A tryptophan on one strand of a bacterial phage head-tail adapter protein marks the site considered here. Around it lie more strand residues, a short helix and several loops, all facing a 72-residue, two-helix minibinder.

Target sequence: MVNLDIQSIANEIDYYGTSVTVTEILDKTYSDWGDASYSTQNVTKTAFVQVLSQEDELVKEGIFQSGDKIFWFKGNESGIVRGNRIYHDSKWYEIVEVINHDVAGTTFIIEARAKKI

Starting binder: NNKEEIEEIYKELREGIKKLVEEVEEAEEAAAEAAGDPEAAAAIEEAIEESVQKLLEMIKQILKAWKELQEQ

Computed backbone of the complex, before any changes:
Amino acid sequence: MVNLDIQSIANEIDYYGTSVTVTEILDKTYSDWGDASYSTQNVTKTAFVQVLSQEDELVKEGIFQSGDKIFWFKGNESGIVRGNRIYHDSKWYEIVEVINHDVAGTTFIIEARAKKI
Amino acid sequence: NNKEEIEEIYKELREGIKKLVEEVEEAEEAAAEAAGDPEAAAAIEEAIEESVQKLLEMIKQILKAWKELQEQ
Repeated sequence: MVNLDIQSIANEIDYYGTSVTVTEILDKTYSDWGDASYSTQNVTKTAFVQVLSQEDELVKEGIFQSGDKIFWFKGNESGIVRGNRIYHDSKWYEIVEVINHDVAGTTFIIEARAKKI
Repeated sequence: NNKEEIEEIYKELREGIKKLVEEVEEAEEAAAEAAGDPEAAAAIEEAIEESVQKLLEMIKQILKAWKELQEQ
């Protein structure tokens, strides 16, 4: 009932959103000398992209800078976690905050706040 | 030109999300309070579905408007 209507938001994002590349961290391994090494995977995902400007409260509060981005993903999208990186418009962004917007115990949209690297 | 419209879209999306979350939470609390009254519970369930559907349609229209602005 409510879950069916929430899934329609995911379909809308897939239909109208734009492609971004998300770098997902898969595994952590160590060298014989103790250096950490990570395997990663680049996965194309669909998002709406919000470019932060001086008018945004997050920028006015000093938390983010103009040119940082918020990426809006469907609620069931995987790999949207702090520390992962997003490539869009020839630039890289690091996810620093993830807000899962829940309705009736189900995430219907994910807000990924990312700083330009 | 489109910068102000795009920033308004962001505000509308965030406000729409907030209203949807708040409306469903309040409605679920009201439905729980009416659990012993089947007629009241049914009326609350109908209002919940109607309210949620309206907010979901609003959010979908915001996303569509966002896409249309980016194609300009």

Every structure and outcome here is a model's informed guess, and nothing has been measured. Each variant carries substitutions in the binder and is compared with the baseline, the best design so far.

## Y10F and K64A

Binder Tyr10, in the first helix, rests against target Gln50, while Lys64, in the second, touches target Tyr16. What happens when both are trimmed?

Prediction: The calculation disfavors the pair. Phe10 still meets Gln50 and binder Ile59 gains target Phe108, but Ala64 falls short of the target. Losing the Tyr16 contact may matter, though either substitution could be responsible.

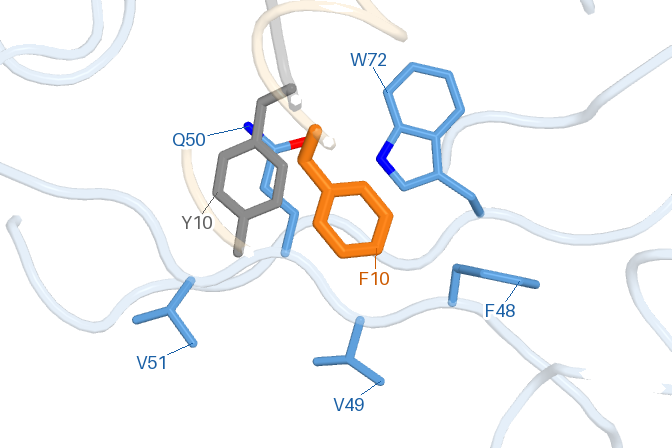
Y10F near target Gln50 and Trp72, with the old side chain gray, the new one orange and target residues blue. Here and below, any dashes link polar atoms that lie close in one sampled model; the text counts only contacts that most of the models share.

## I48L

Binder Ile48, in the second helix, has no lasting target contact. Does moving its branch point matter?

Prediction: The calculation is indifferent, and Ile48 stays. Leucine reaches target Val2, but this contact on the terminal loop apparently adds little.

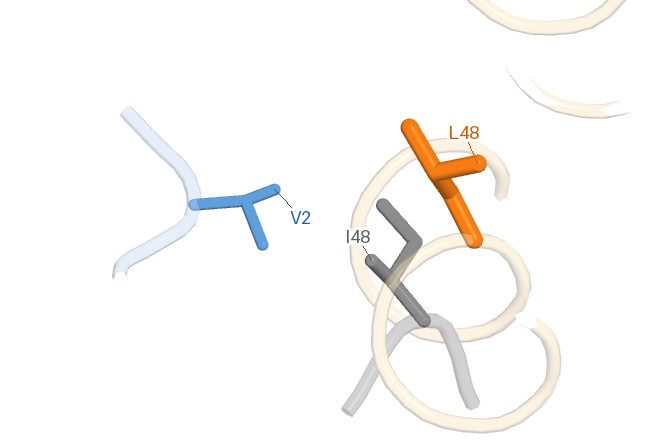
I48L beside target Val2.

## K60Y and L63A

Binder Lys60 lies along Ser8, Ile9 and Glu12 of the target helix, and Leu63 touches target Glu12 and Phe48. How do a ring at one position and a methyl at the other fare?

Prediction: They are strongly disfavored, and the model cannot place the binder reliably. Tyrosine may crowd the target helix, or alanine may leave a cavity.

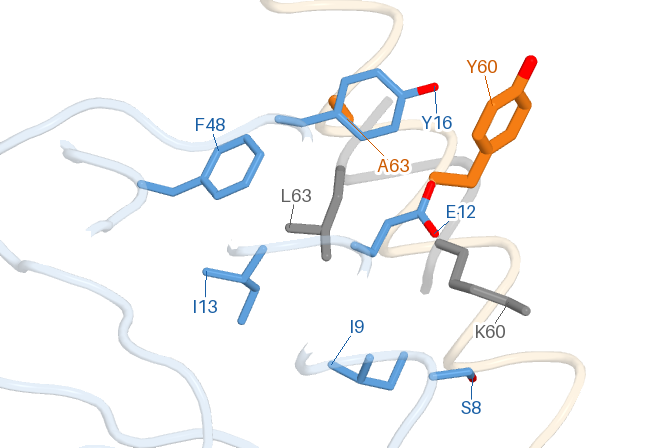
K60Y and L63A laid onto the earlier pose, near target Ile9, Glu12 and Phe48.

## K64R

Binder Lys64 touches target Tyr16. Does it matter which basic residue sits here?

Prediction: Arginine is favored by the calculation and enters the baseline. It keeps Tyr16 and adds a salt bridge to target Glu12. Its long reach and flat, charged tip probably let it serve both the ring and the acid.

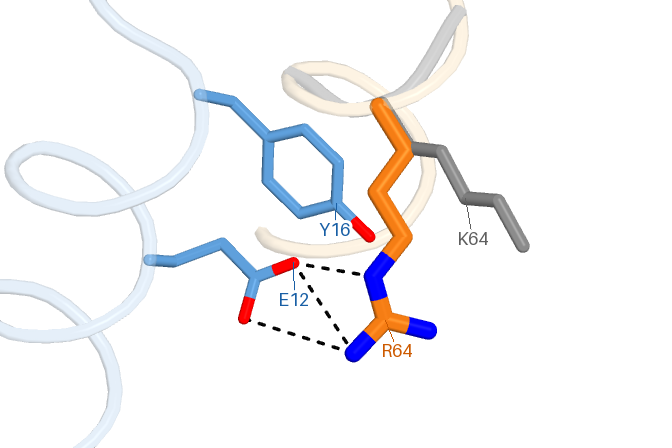
K64R with target Glu12 and Tyr16.

## K67H

One turn along, binder Lys67 also leans on target Tyr16. What does histidine do in its place?

Prediction: The calculation favors it, and His67 is carried forward. It retains the contact and hydrogen-bonds to the Tyr16 backbone, while binder Leu63 gains target Ile13. A compact ring with polar nitrogens seems suited to this spot.

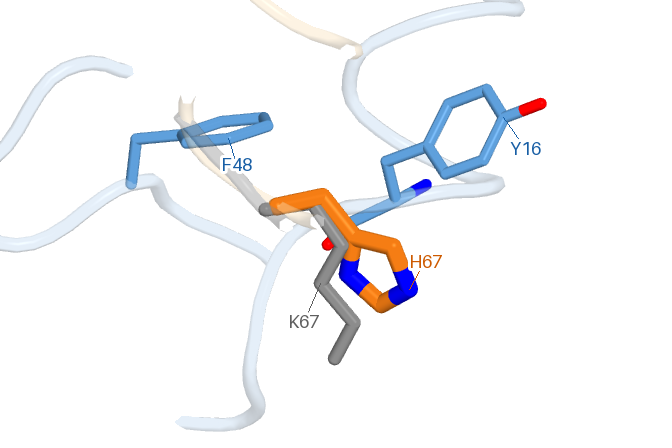
K67H near target Tyr16 and Phe48.

## L20A and H67K

Binder Leu20, in the first helix, covers target Val103 and Phe108, and His67 bonds to the backbone of target Tyr16. What follows from shortening the leucine and restoring lysine?

Prediction: This variant is heavily disfavored. Ala20 only grazes Val103, and Lys67 touches Tyr16 without the hydrogen bond, although binder Leu56 picks up Phe108. Undoing the previous gain probably explains part of the drop, and lost hydrophobic cover may add to it.

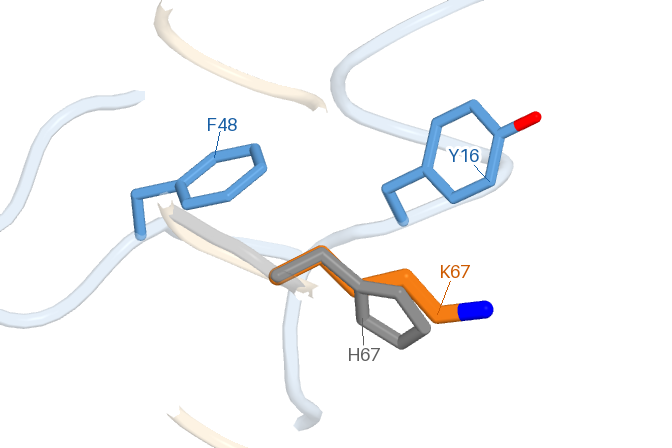
H67K near target Tyr16 and Phe48.

## Y10F

Binder Tyr10 sits against target Gln50. What if its hydroxyl is removed with nothing else changed?

Prediction: The calculation disfavors the substitution. Phe10 touches target Val49, Gln50 and Trp72, but binder Trp66 trades Gln50 for target Thr18. Binder Val21 and Leu63 also lose target Phe108 and Ile13, respectively. The ring's new fit may unsettle its neighbors.

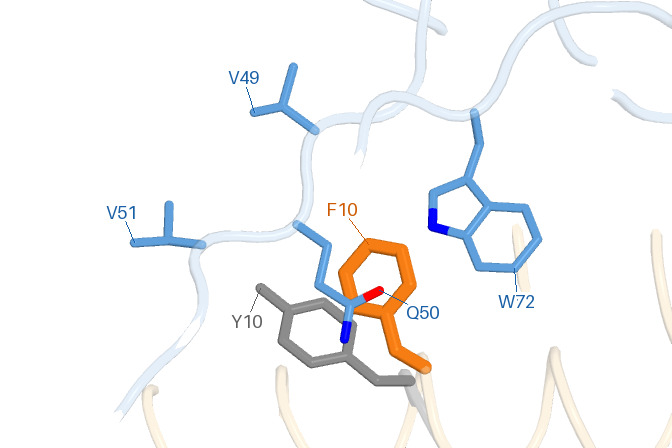
Y10F among target Val49, Gln50 and Trp72.

## E7Y

Early in the first helix, binder Glu7 hydrogen-bonds to target Ser53 but sits near the like charge of target Glu55. How does an uncharged ring compare?

Prediction: It is neither favored nor disfavored, so Glu7 remains. Tyr7 bonds to the Glu55 backbone and lies against Glu55 and target Asp56, perhaps exchanging one modest interaction for another.

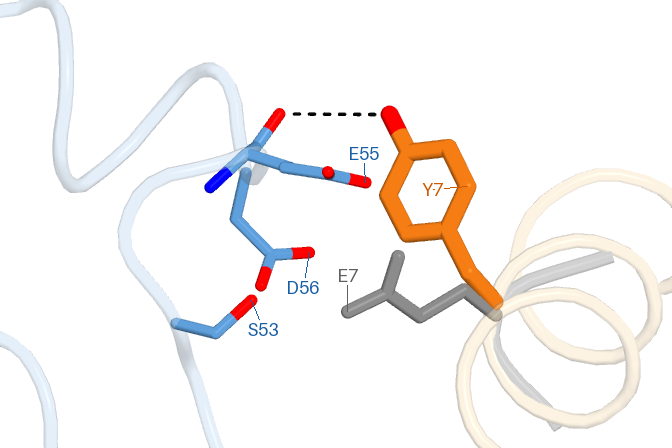
E7Y near target Ser53, Glu55 and Asp56.

## H67I

Binder His67 touches target Tyr16 and bonds to its backbone. What does a purely hydrophobic side chain do here?

Prediction: Isoleucine is sharply disfavored by the calculation. It touches Tyr16 but cannot supply the hydrogen bond. Binder Ile17, Val21 and Leu63 lose target Ile109, Phe108 and Ile13, respectively, suggesting that its branched shape also shifts the binder.

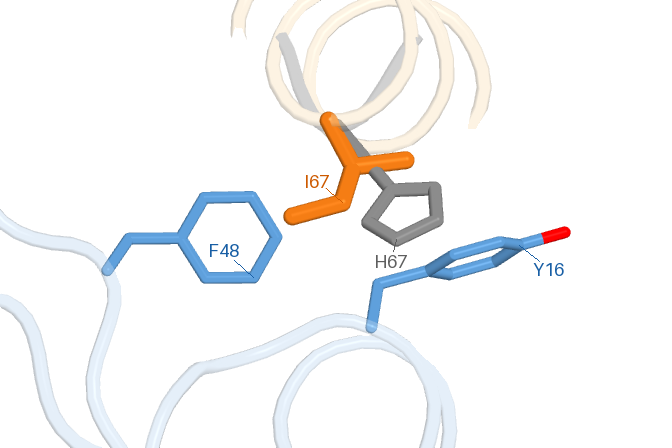
H67I near target Tyr16 and Phe48.

## L63D

Binder Leu63 nestles among target Glu12, Ile13 and Phe48. How does an acid fare there?

Prediction: The calculation strongly disfavors it and finds no dependable binding position. Aspartate would put a negative charge against hydrophobic side chains and beside Glu12, a likely double penalty.

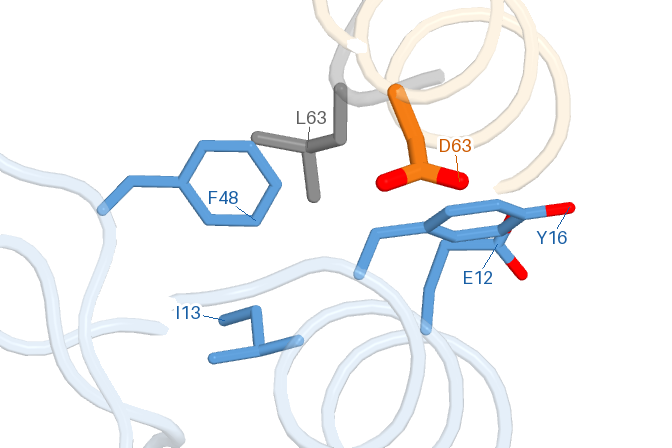
L63D laid onto the earlier pose, among target Glu12, Ile13 and Phe48.

## Y10F and W66I

Binder Tyr10 touches target Gln50, which binder Trp66 also meets, along with target Phe48, Val49 and Trp72. What happens when both shrink?

Prediction: The pair is favored and becomes the baseline. Phe10 spans Val49, Gln50 and Trp72, Ile66 keeps only Phe48, and binder Gln70 gains a hydrogen bond to the Val49 backbone. Binder Val21 and Leu63 again lose target Phe108 and Ile13.

Since Y10F alone is disfavored, the gain depends on W66I, whose smaller side chain may make room for Phe10 and Gln70. Whether it would help by itself is untested.

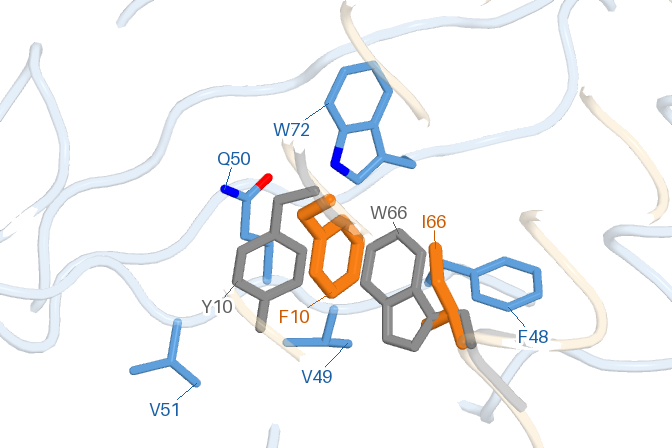
Y10F and W66I against target Phe48, Val49, Gln50 and Trp72.

## E7R and I48L

Binder Glu7 bonds to target Ser53, and Ile48 just brushes target Val2. What do a charge reversal and a leucine bring?

Prediction: The calculation shows no preference, and the baseline holds. Arg7 gives up Ser53 to lie along target Glu55 and Asp56, while Leu48 meets Val2. Both spots may be too peripheral to matter much.

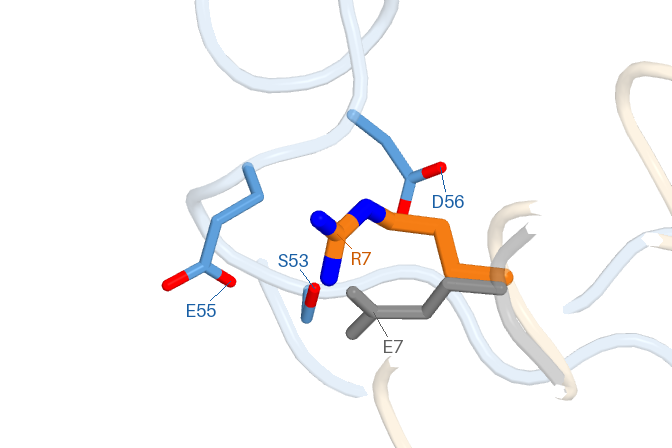
E7R near target Ser53, Glu55 and Asp56.

## G16T and I62Q

Binder Gly16 and Ile62, on different helices, make no persistent contact with the target. Do polar replacements register?

Prediction: The result is essentially level, and neither is kept. Binder Phe10 gains target Phe48 and Glu7 nears the like charge of target Glu55. Neither new residue engages the target, which probably explains the tolerance.

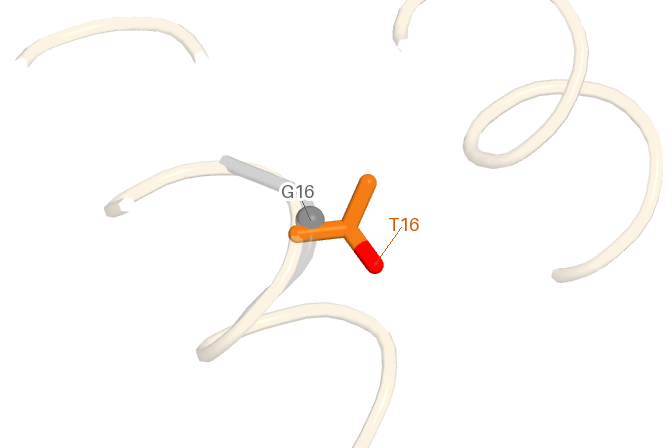
G16T, with no target residue close enough to draw.

## Q53Y

Binder Gln53, in the second helix, skims target Asp5. What does a larger aromatic residue do?

Prediction: The calculation finds little to choose between them, so Gln53 stays. Binder Val21 regains target Phe108, but Tyr53 finds no steady partner, so its bulk seems to go unused.

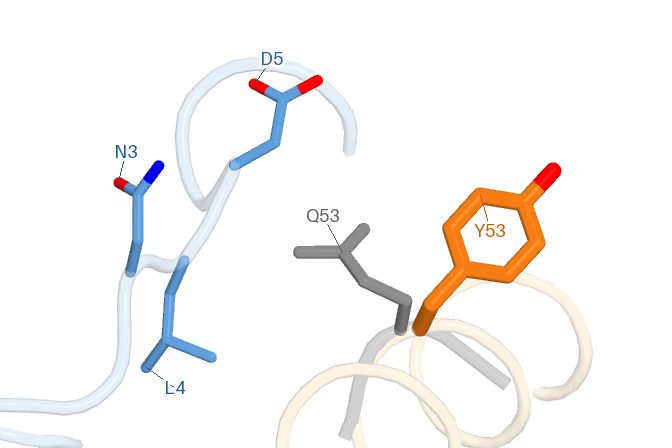
Q53Y near target Asn3, Leu4 and Asp5.

## E7R and L56I

Binder Glu7 bonds to target Ser53, and Leu56, in the second helix, rests on target Ile9. How does arginine fare alongside a reshaped hydrophobic residue?

Prediction: The pair is neither favored nor disfavored, leaving the baseline unchanged. Arg7 forms a salt bridge with target Glu55, Ile56 keeps Ile9, and binder Val21 and Leu63 recover target Phe108 and Ile13. The added contacts bring no evident benefit, perhaps because the Ser53 bond is lost.

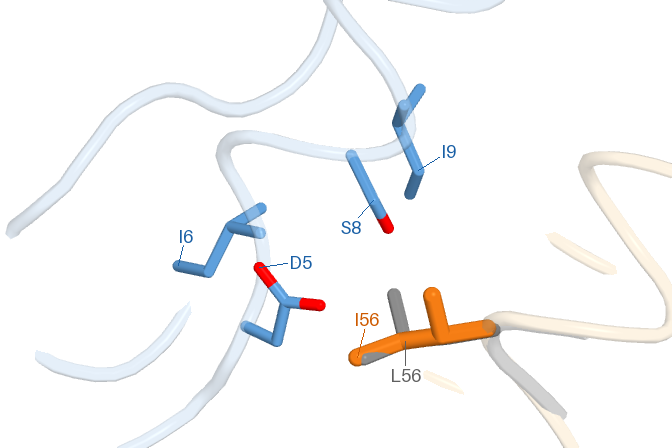
L56I near target Ser8 and Ile9.

## L56I

Binder Leu56 contacts target Ile9. What does isoleucine do on its own?

Prediction: Again the calculation sees no real difference, and Leu56 is retained. Ile56 holds Ile9, and binder Val21 regains target Phe108. Either isomer appears to provide enough hydrophobic surface.

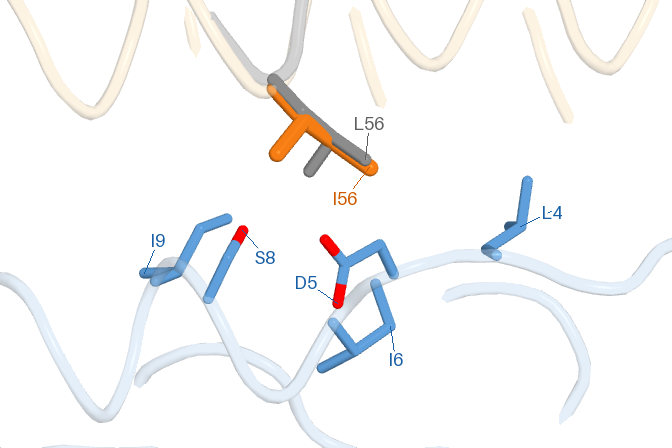
L56I near target Leu4 and Ile9.

## What this target wants

The best design carries Y10F, K64R, W66I and K67H. The calculation strongly favors it over the start and models its interface with confidence.

Final binder: NNKEEIEEIFKELREGIKKLVEEVEEAEEAAAEAAGDPEAAAAIEEAIEESVQKLLEMIKQILRAIHELQEQ

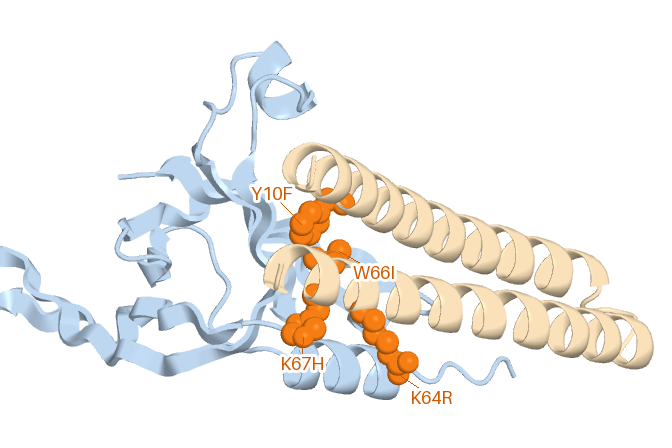
The final complex, with the target pale blue, the binder pale orange and the substituted side chains as orange spheres.

Against the target helix, the predictions favor binder Arg64, pairing with target Glu12, and His67, bonding to the backbone of target Tyr16. They favor hydrophobic Leu63 against target Phe48, and accept leucine or isoleucine at binder position 56 against target Ile9. Binder Lys60 also lines this helix, though it is never varied alone.

Over the target strands, the predictions favor binder Phe10 when paired with the smaller Ile66, an arrangement in which Gln70 bonds to the backbone of target Val49. Binder Leu13, Ile17, Leu20 and Val24 cover the patch running from target Trp72 to Phe108 and Val103, and Arg14 pairs with target Glu111. These roles rest mainly on modelled contacts.

The predictions argue against aspartate at binder position 63, isoleucine or lysine at 67, and Phe10 alongside Trp66. They also disfavor the pairs that put alanine at 20, 63 or 64. The substitutions tried at binder positions 7, 16, 48, 53 and 62 make little computed difference, even when they add contacts.